Interviewer: The target is a DUF2116 family Zn-ribbon domain-containing protein from Crocinitomicaceae.

Target sequence: MKAVICENCKEEFKGRSNKKFCSSSCKNQFHNQRNKEKNALFTALNRQLQRNYSVLNQTFDIYRSSPVKLEILEKQGFSTDYHTHNFNAPDGSRYVMIYDLGYKHAFDNQVQIVQMEVELN

Starting minibinder: MVEEARELLDELDRRLRRAKRRIKRILDSRDKREIRELRRELREIVDELKEIIAKFIERDDEASDNITDRAFDLIDEAEFLNYRLAIGLAQ

Folding the sequences together gives this model.
Amino acid sequence: MKAVICENCKEEFKGRSNKKFCSSSCKNQFHNQRNKEKNALFTALNRQLQRNYSVLNQTFDIYRSSPVKLEILEKQGFSTDYHTHNFNAPDGSRYVMIYDLGYKHAFDNQVQIVQMEVELN
Amino acid sequence: MVEEARELLDELDRRLRRAKRRIKRILDSRDKREIRELRRELREIVDELKEIIAKFIERDDEASDNITDRAFDLIDEAEFLNYRLAIGLAQ
């Protein structure tokens, strides 16, 4: 038996060397809170990312890579605050990506949409 | 009793993996019936995992701690998939 710190209540207790919680109540509380926090974050991020992807996809189906005013995308619920990653192309273009679709800024507050292959492991 | 719980956890893990492989196609299709059906399956998986937790959570031994740890991890994964599906219903 060793002195360990409960991962939930942070109080010291004596237990097996790999025991993480001082009680079943603390174990339940820790996991319930972790699940709540994780799902709230994922729900908010995923909702906006899915909206952004849908807007890019619909716009790309019509205009392909032709310049389109960013305002048109924003009116459909697009937000430039949410993306998955950036891609710097060899020609110096910088794309803001949402999975396999992305955009770059162009003249006159326009954007050009592209589709790229994304490696998924 | 421990072995029966491990076998059930293995089965629930397999069901969850199958759901995980299907989720992108189901979200892309936007077929709300398929989304609701998969959400129901995920809730059933979570309910069974909670029953396992209830059975072992008060036990003070390493095997029981491992069983409940594993069950909590699977619940987290299932709830995450269920939230992704809930977003798909809102579309």

Designer: All structures and outcomes here come from computed predictions, not from measurements of binding.

Interviewer: The first trial gives the binder glycine in place of Asp69, leucine in place of Phe72 and arginine in place of Phe80. What happens?

Designer: It ranks lower, so the starting design remains the parent sequence. On the binder's third helix, Asp69 forms salt bridges with target Lys20 and Lys27, Phe72 rests against target Lys27, Asn28 and His31, and Phe80 meets target Phe42. The variant has no reliable placement, and no single mutation can be blamed.

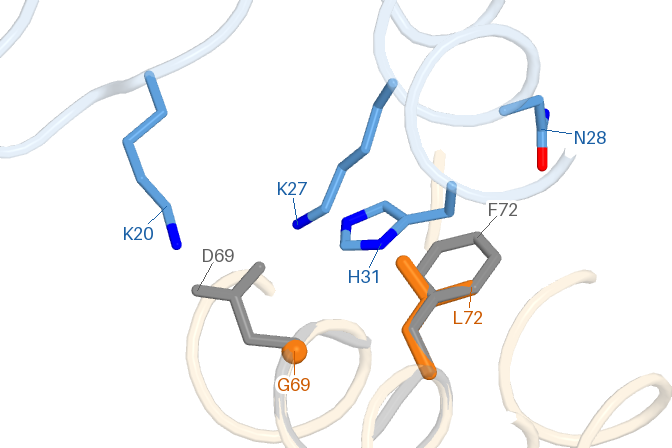
Leucine in place of Phe72 and glycine in place of Asp69 near target Lys20, Lys27 and His31, with old side chains gray, new ones orange and target residues blue. These views use one predicted model apiece and draw its polar contacts as dashes; a bond that most other predictions lack is treated as absent in the text.

Interviewer: What about glutamate in place of Asp61 and phenylalanine in place of Tyr83?

Designer: Predicted affinity is about the same, and neither is kept. Position 61 retains its backbone hydrogen bond to target Arg16. The ring at 83, now without its hydroxyl, trades target Asn39 for Phe42 and Asn46.

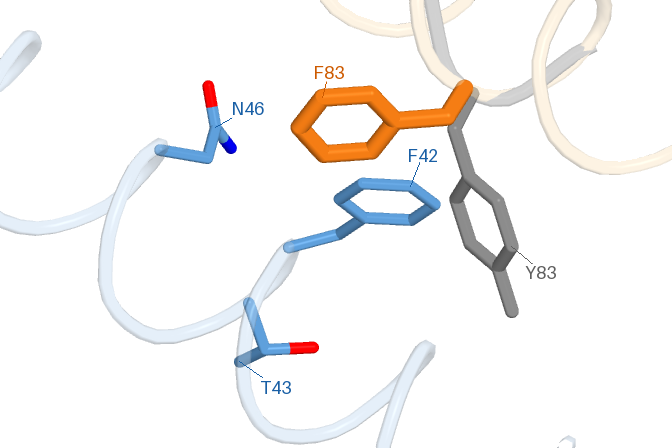
Phenylalanine in place of Tyr83, beside target Phe42, Thr43 and Asn46.

Interviewer: And methionine in place of Asp61, leucine in place of Phe72 and serine in place of Gly88?

Designer: Predicted affinity decreases. In the parent sequence, Asp61 meets target Arg16 through its backbone and Gly88 has no steady partner. Losing the Phe72 ring against target His31 is a plausible cause, but the variant's position is too uncertain to tell.

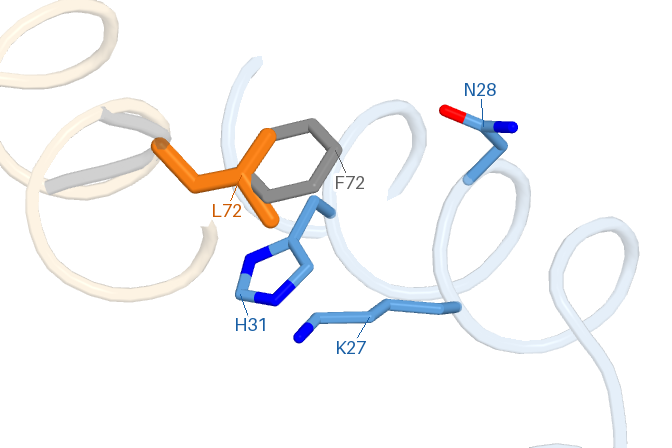
Leucine in place of Phe72, near target Lys27, Asn28 and His31.

Interviewer: How does phenylalanine in place of Tyr83 fare with threonine in place of Ile87?

Designer: The pair ranks higher and enters the parent sequence. The binder shifts: position 83 leaves target Asn39 for the hydrophobic Phe42 and Leu45, and position 87 moves from target Asn46 to Leu49. Binder Glu79 also gains a salt bridge to target Lys38. Phenylalanine brings no gain in its earlier pairing, so these two mutations may work together.

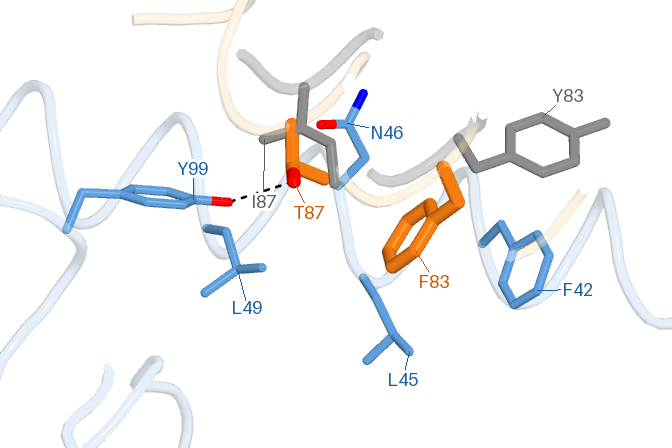
Threonine in place of Ile87 and phenylalanine in place of Tyr83, with target Phe42, Leu45, Asn46 and Leu49.

Interviewer: What does tyrosine in place of Phe72 do?

Designer: It is expected to enhance affinity, and it is kept. Phenylalanine touches target Lys27 and His31, while tyrosine rests against His31 alone. The added hydroxyl shows no hydrogen bond, so the contacts leave the gain unexplained.

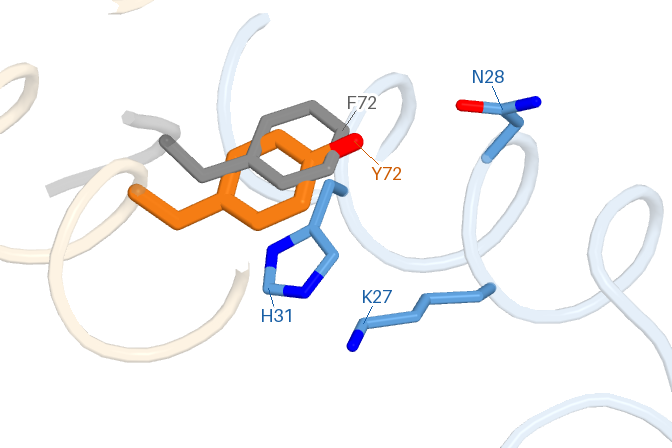
Tyrosine in place of Phe72, beside target Lys27, Asn28 and His31.

Interviewer: Next come glutamine in place of Glu62, asparagine in place of Tyr72 and methionine in place of Thr87.

Designer: That ranks far lower, with no dependable model of the complex. In the parent sequence, Glu62 grazes target Arg16 and Asn18, Tyr72 meets target His31, and Thr87 now touches target Asn46 and makes a backbone hydrogen bond to Tyr99. A charge, a ring and a small side chain are replaced together, and any could matter.

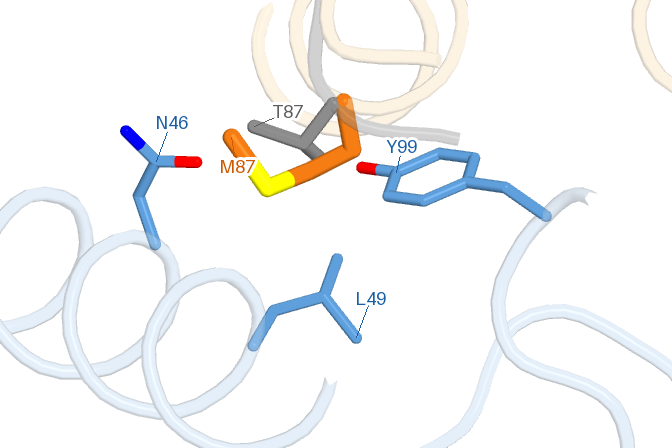
Methionine in place of Thr87, near target Asn46, Leu49 and Tyr99.

Interviewer: What about methionine in place of Phe83?

Designer: Predicted affinity decreases sharply. Phenylalanine lies against target Phe42, Leu45 and Asn46, whereas methionine reaches Asn39 and Phe42. The binder shifts, bringing its Ile57 to target Ser24 but separating its Glu79 from target Lys38 and its Thr87 from target Asn46. A flexible chain seems a poor substitute for the flat ring.

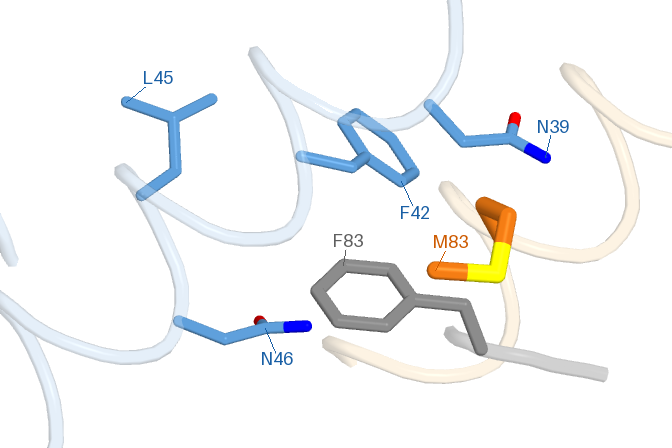
Methionine in place of Phe83, with target Asn39, Phe42, Leu45 and Asn46.

Interviewer: And tyrosine in place of Phe83, restoring the starting residue?

Designer: It is predicted to destabilize the complex greatly, and no clear binding arrangement emerges. Only a hydroxyl is added to the ring that meets target Phe42, Leu45 and Asn46. Burying that polar group is probably costly in this parent sequence.

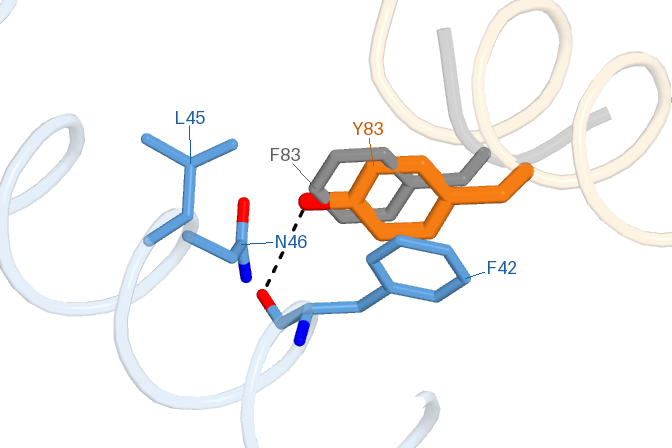
Tyrosine in place of Phe83, beside target Phe42, Leu45 and Asn46.

Interviewer: How does leucine in place of Gly88 do?

Designer: It ranks much lower. Glycine, in the loop after the third helix, skims target Thr84, while leucine only brushes Tyr99. In the shifted complex, binder Thr87 and Gln91 gain packing against target Tyr99 and Tyr53 respectively, but Glu79 loses its salt bridge to target Lys38. The loop may need glycine's backbone freedom.

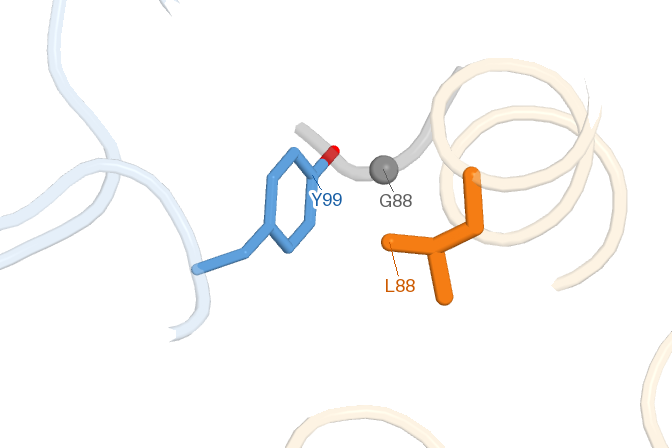
Leucine in place of Gly88, near target Tyr99.

Interviewer: What happens with isoleucine in place of Phe83?

Designer: It is expected to reduce affinity substantially. Like methionine, it meets target Asn39 and Phe42 and gives up Leu45 and Asn46. The binder moves, gaining contacts with target Ser24, Arg34 and Asn35, while its Asp76 and Glu79 lose their salt bridges to Lys38. Taken together, these trials suggest that position 83 needs to be both aromatic and nonpolar.

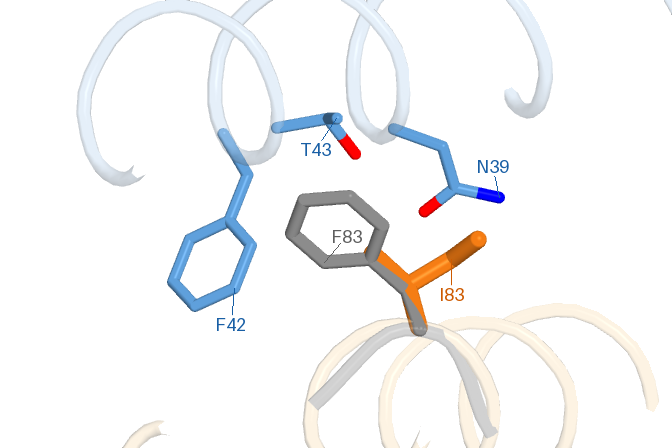
Isoleucine in place of Phe83, with target Asn39, Phe42 and Thr43.

Interviewer: And glutamine in place of Ile57 with leucine in place of Glu58?

Designer: Predicted affinity decreases steeply, and the binder cannot be placed reliably. In this binder loop, Ile57 leans on target Lys27 and Glu58 hydrogen-bonds to target Ser24. Glutamine is more polar than isoleucine, and leucine's side chain cannot hydrogen-bond, so either could contribute.

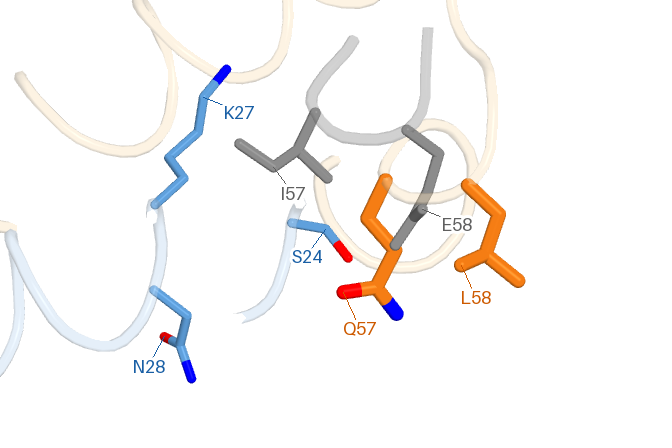
Glutamine in place of Ile57 and leucine in place of Glu58, near target Ser24, Lys27 and Asn28.

Interviewer: What about tyrosine in place of Asp76?

Designer: Predicted affinity increases, and the mutation joins the parent sequence. Aspartate, midway along the third helix, forms salt bridges with target Arg34 and Lys38. Tyrosine instead lies along target Arg34, Asn35 and Lys38 and hydrogen-bonds to His31, including its backbone. Binder Asp73 picks up a salt bridge to Arg34. Arginine and lysine have long hydrocarbon stems, which probably give the ring a useful surface.

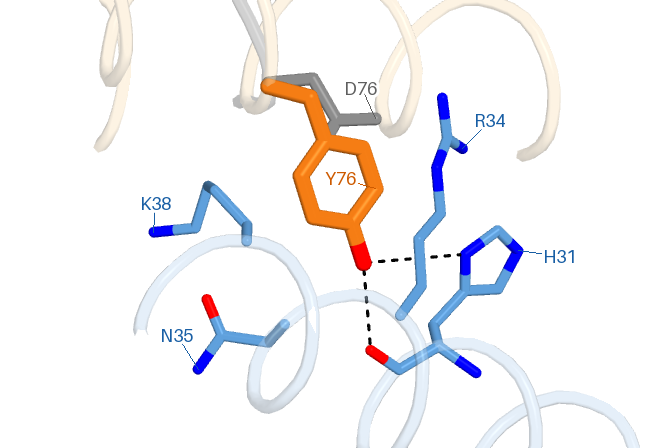
Tyrosine in place of Asp76, among target His31, Arg34, Asn35 and Lys38.

Interviewer: Then lysine in place of Tyr76?

Designer: That ranks far lower, without a trustworthy placement. It removes the ring and the hydroxyl that reaches target His31, and its positive charge is likely repelled by target Arg34 and Lys38.

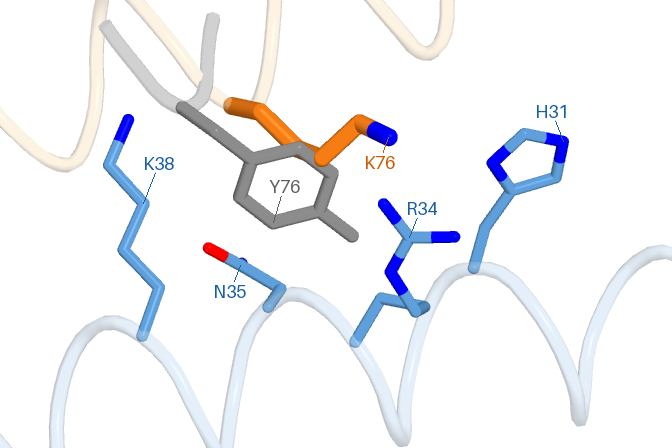
Lysine in place of Tyr76, with target His31, Arg34, Asn35 and Lys38.

Interviewer: How do leucine in place of Thr68 and threonine in place of Leu89 fare?

Designer: They are predicted to destabilize the complex severely, leaving its geometry uncertain. Binder Thr68 hydrogen-bonds to target Lys27, and Leu89 nestles against target Leu45, Leu49 and Tyr82. One mutation removes a hydroxyl and the other shrinks a hydrophobic side chain, and their effects cannot be separated.

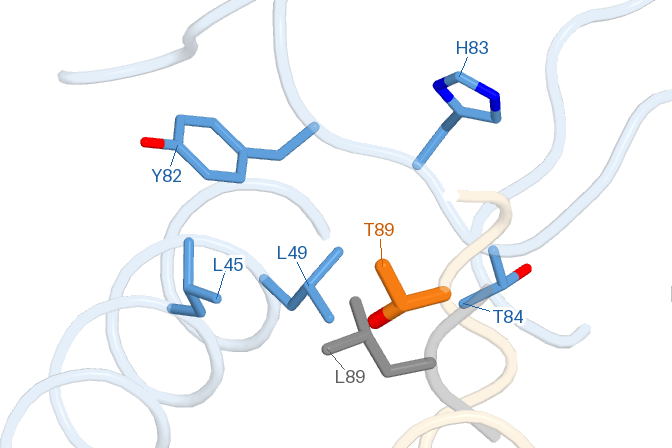
Threonine in place of Leu89, near target Leu45, Leu49 and Tyr82.

Interviewer: What does aspartate in place of Glu79 do?

Designer: The ranking hardly moves, so the parent sequence stays. The shorter acid keeps the packing and salt bridge with target Lys38 and also touches Phe42, while binder Thr87 loses contact with target Asn46. Either acid appears to serve.

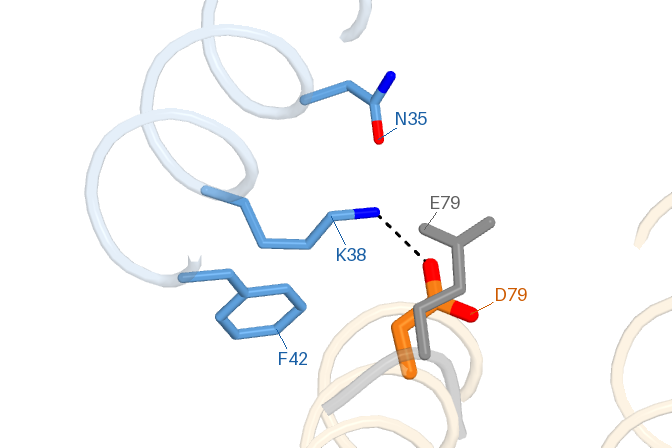
Aspartate in place of Glu79, beside target Asn35, Lys38 and Phe42.

Interviewer: And aspartate in place of Glu79 together with tyrosine in place of Phe80 and serine in place of Ala90?

Designer: The combination is predicted to stabilize the complex, and all three are carried forward. Position 79 still pairs with target Lys38, and 80 still meets target Phe42. Position 90 keeps its backbone-to-backbone hydrogen bond with target His83 and its packing against His83 and Thr84. These unchanged contacts do not explain the gain, and aspartate alone is neutral.

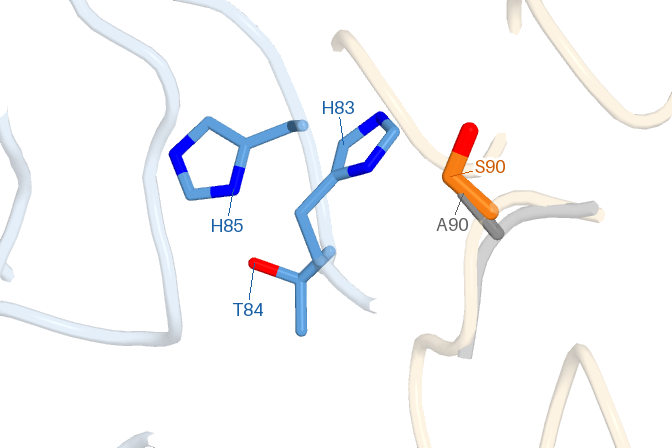
Serine in place of Ala90, with target His83, Thr84 and His85.

Interviewer: What about lysine in place of Asp61?

Designer: Predicted affinity decreases greatly, and no convincing complex emerges. This loop aspartate makes only glancing contact with target Arg16, so lost packing explains little. Reversing a charge beside that arginine is the likelier cause.

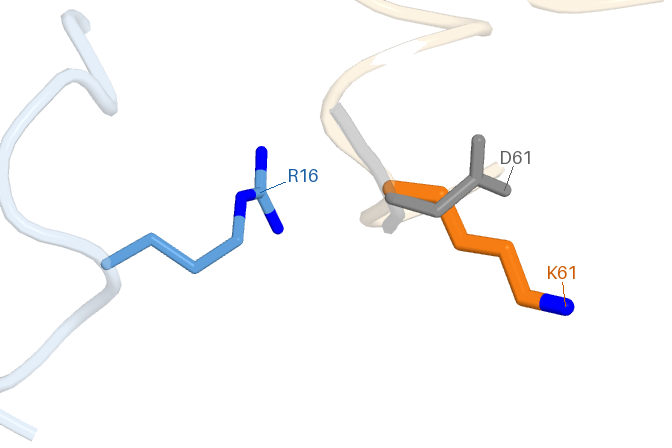
Lysine in place of Asp61, near target Arg16.

Interviewer: How about phenylalanine in place of Arg30, glutamate in place of Ile57 and glutamine in place of Asp60?

Designer: These loop mutations rank lower. Position 30 loses its hydrogen bond to target His85 but lies against His85 and Tyr99. Position 57 leaves target Lys27 and only grazes Ser24. Position 60 exchanges salt bridges with target Arg16 and Lys19 for hydrogen bonds. Binder Asp65 gains a salt bridge to Lys19, apparently too little to compensate.

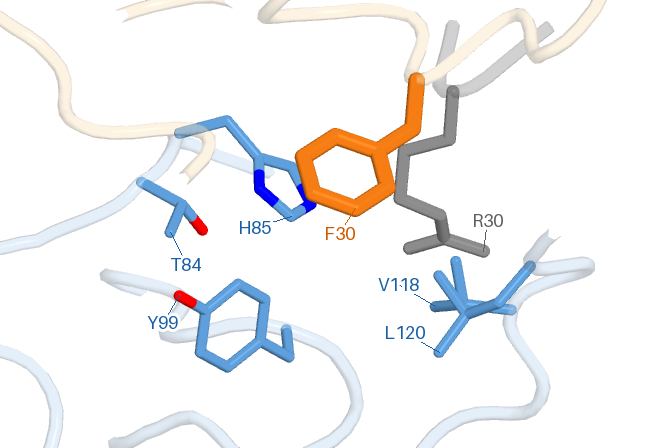
Phenylalanine in place of Arg30, with target Thr84, His85 and Tyr99.

Interviewer: And lysine in place of Glu62?

Designer: It is expected to reduce affinity sharply, and the binder's position becomes uncertain. Glu62, at the start of the third helix, touches and hydrogen-bonds to target Asn18. Lysine probably disrupts that contact while bringing positive charge toward target Arg16.

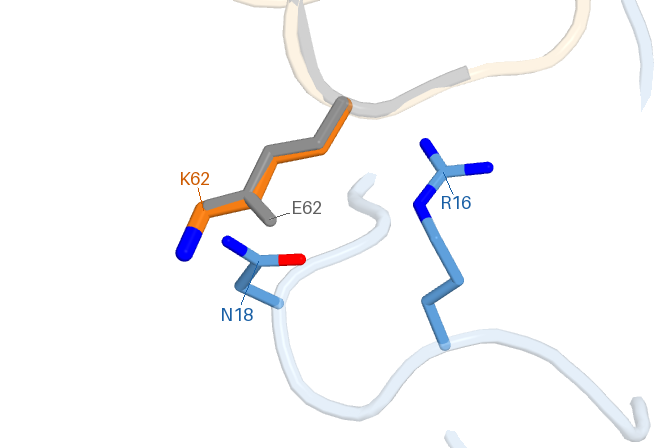
Lysine in place of Glu62, near target Arg16 and Asn18.

Interviewer: Which design ranks highest overall?

Designer: The one carrying Tyr72, Tyr76, Asp79, Tyr80, Phe83, Thr87 and Ser90. It ranks far higher than the start, and its interface is predicted with confidence.

Final sequence: MVEEARELLDELDRRLRRAKRRIKRILDSRDKREIRELRRELREIVDELKEIIAKFIERDDEASDNITDRAYDLIYEADYLNFRLATGLSQ

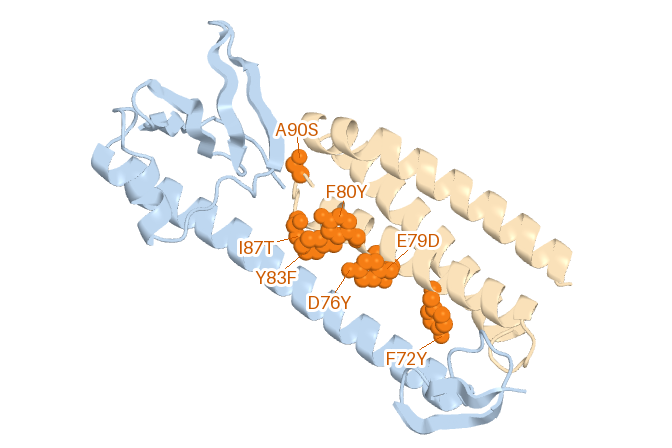
The whole final complex, with the target pale blue, the binder pale orange and side chains that differ from the start as orange spheres.

Interviewer: So what does this target want from a binder?

Designer: The predictions favor an acidic surface facing the target's basic residues. Binder Asp60, Asp65 and Asp69 engage the cluster of target Arg16, Lys19, Lys20 and Lys27, while Asp73 pairs with target Arg34 and either acid at 79 with target Lys38. Binder Glu58, Glu62 and Thr68 add hydrogen bonds.

They also favor aromatic rings along the third helix: tyrosine at 72 against target His31, tyrosine at 76 against Lys38, a ring at 80 against Phe42, and especially phenylalanine at 83 against Phe42, Leu45 and Asn46. Farther along, binder Thr87 meets target Asn46, hydrophobic Leu89 covers target Leu45, Leu49 and Tyr82, and the backbone at 90 pairs with target His83. Positions 80, 87, 89 and 90 change only in combinations, so their individual preferences are less certain.

The predictions disfavor lysine at binder positions 61, 62 and 76, leucine in place of Gly88, and methionine, isoleucine or tyrosine in place of Phe83.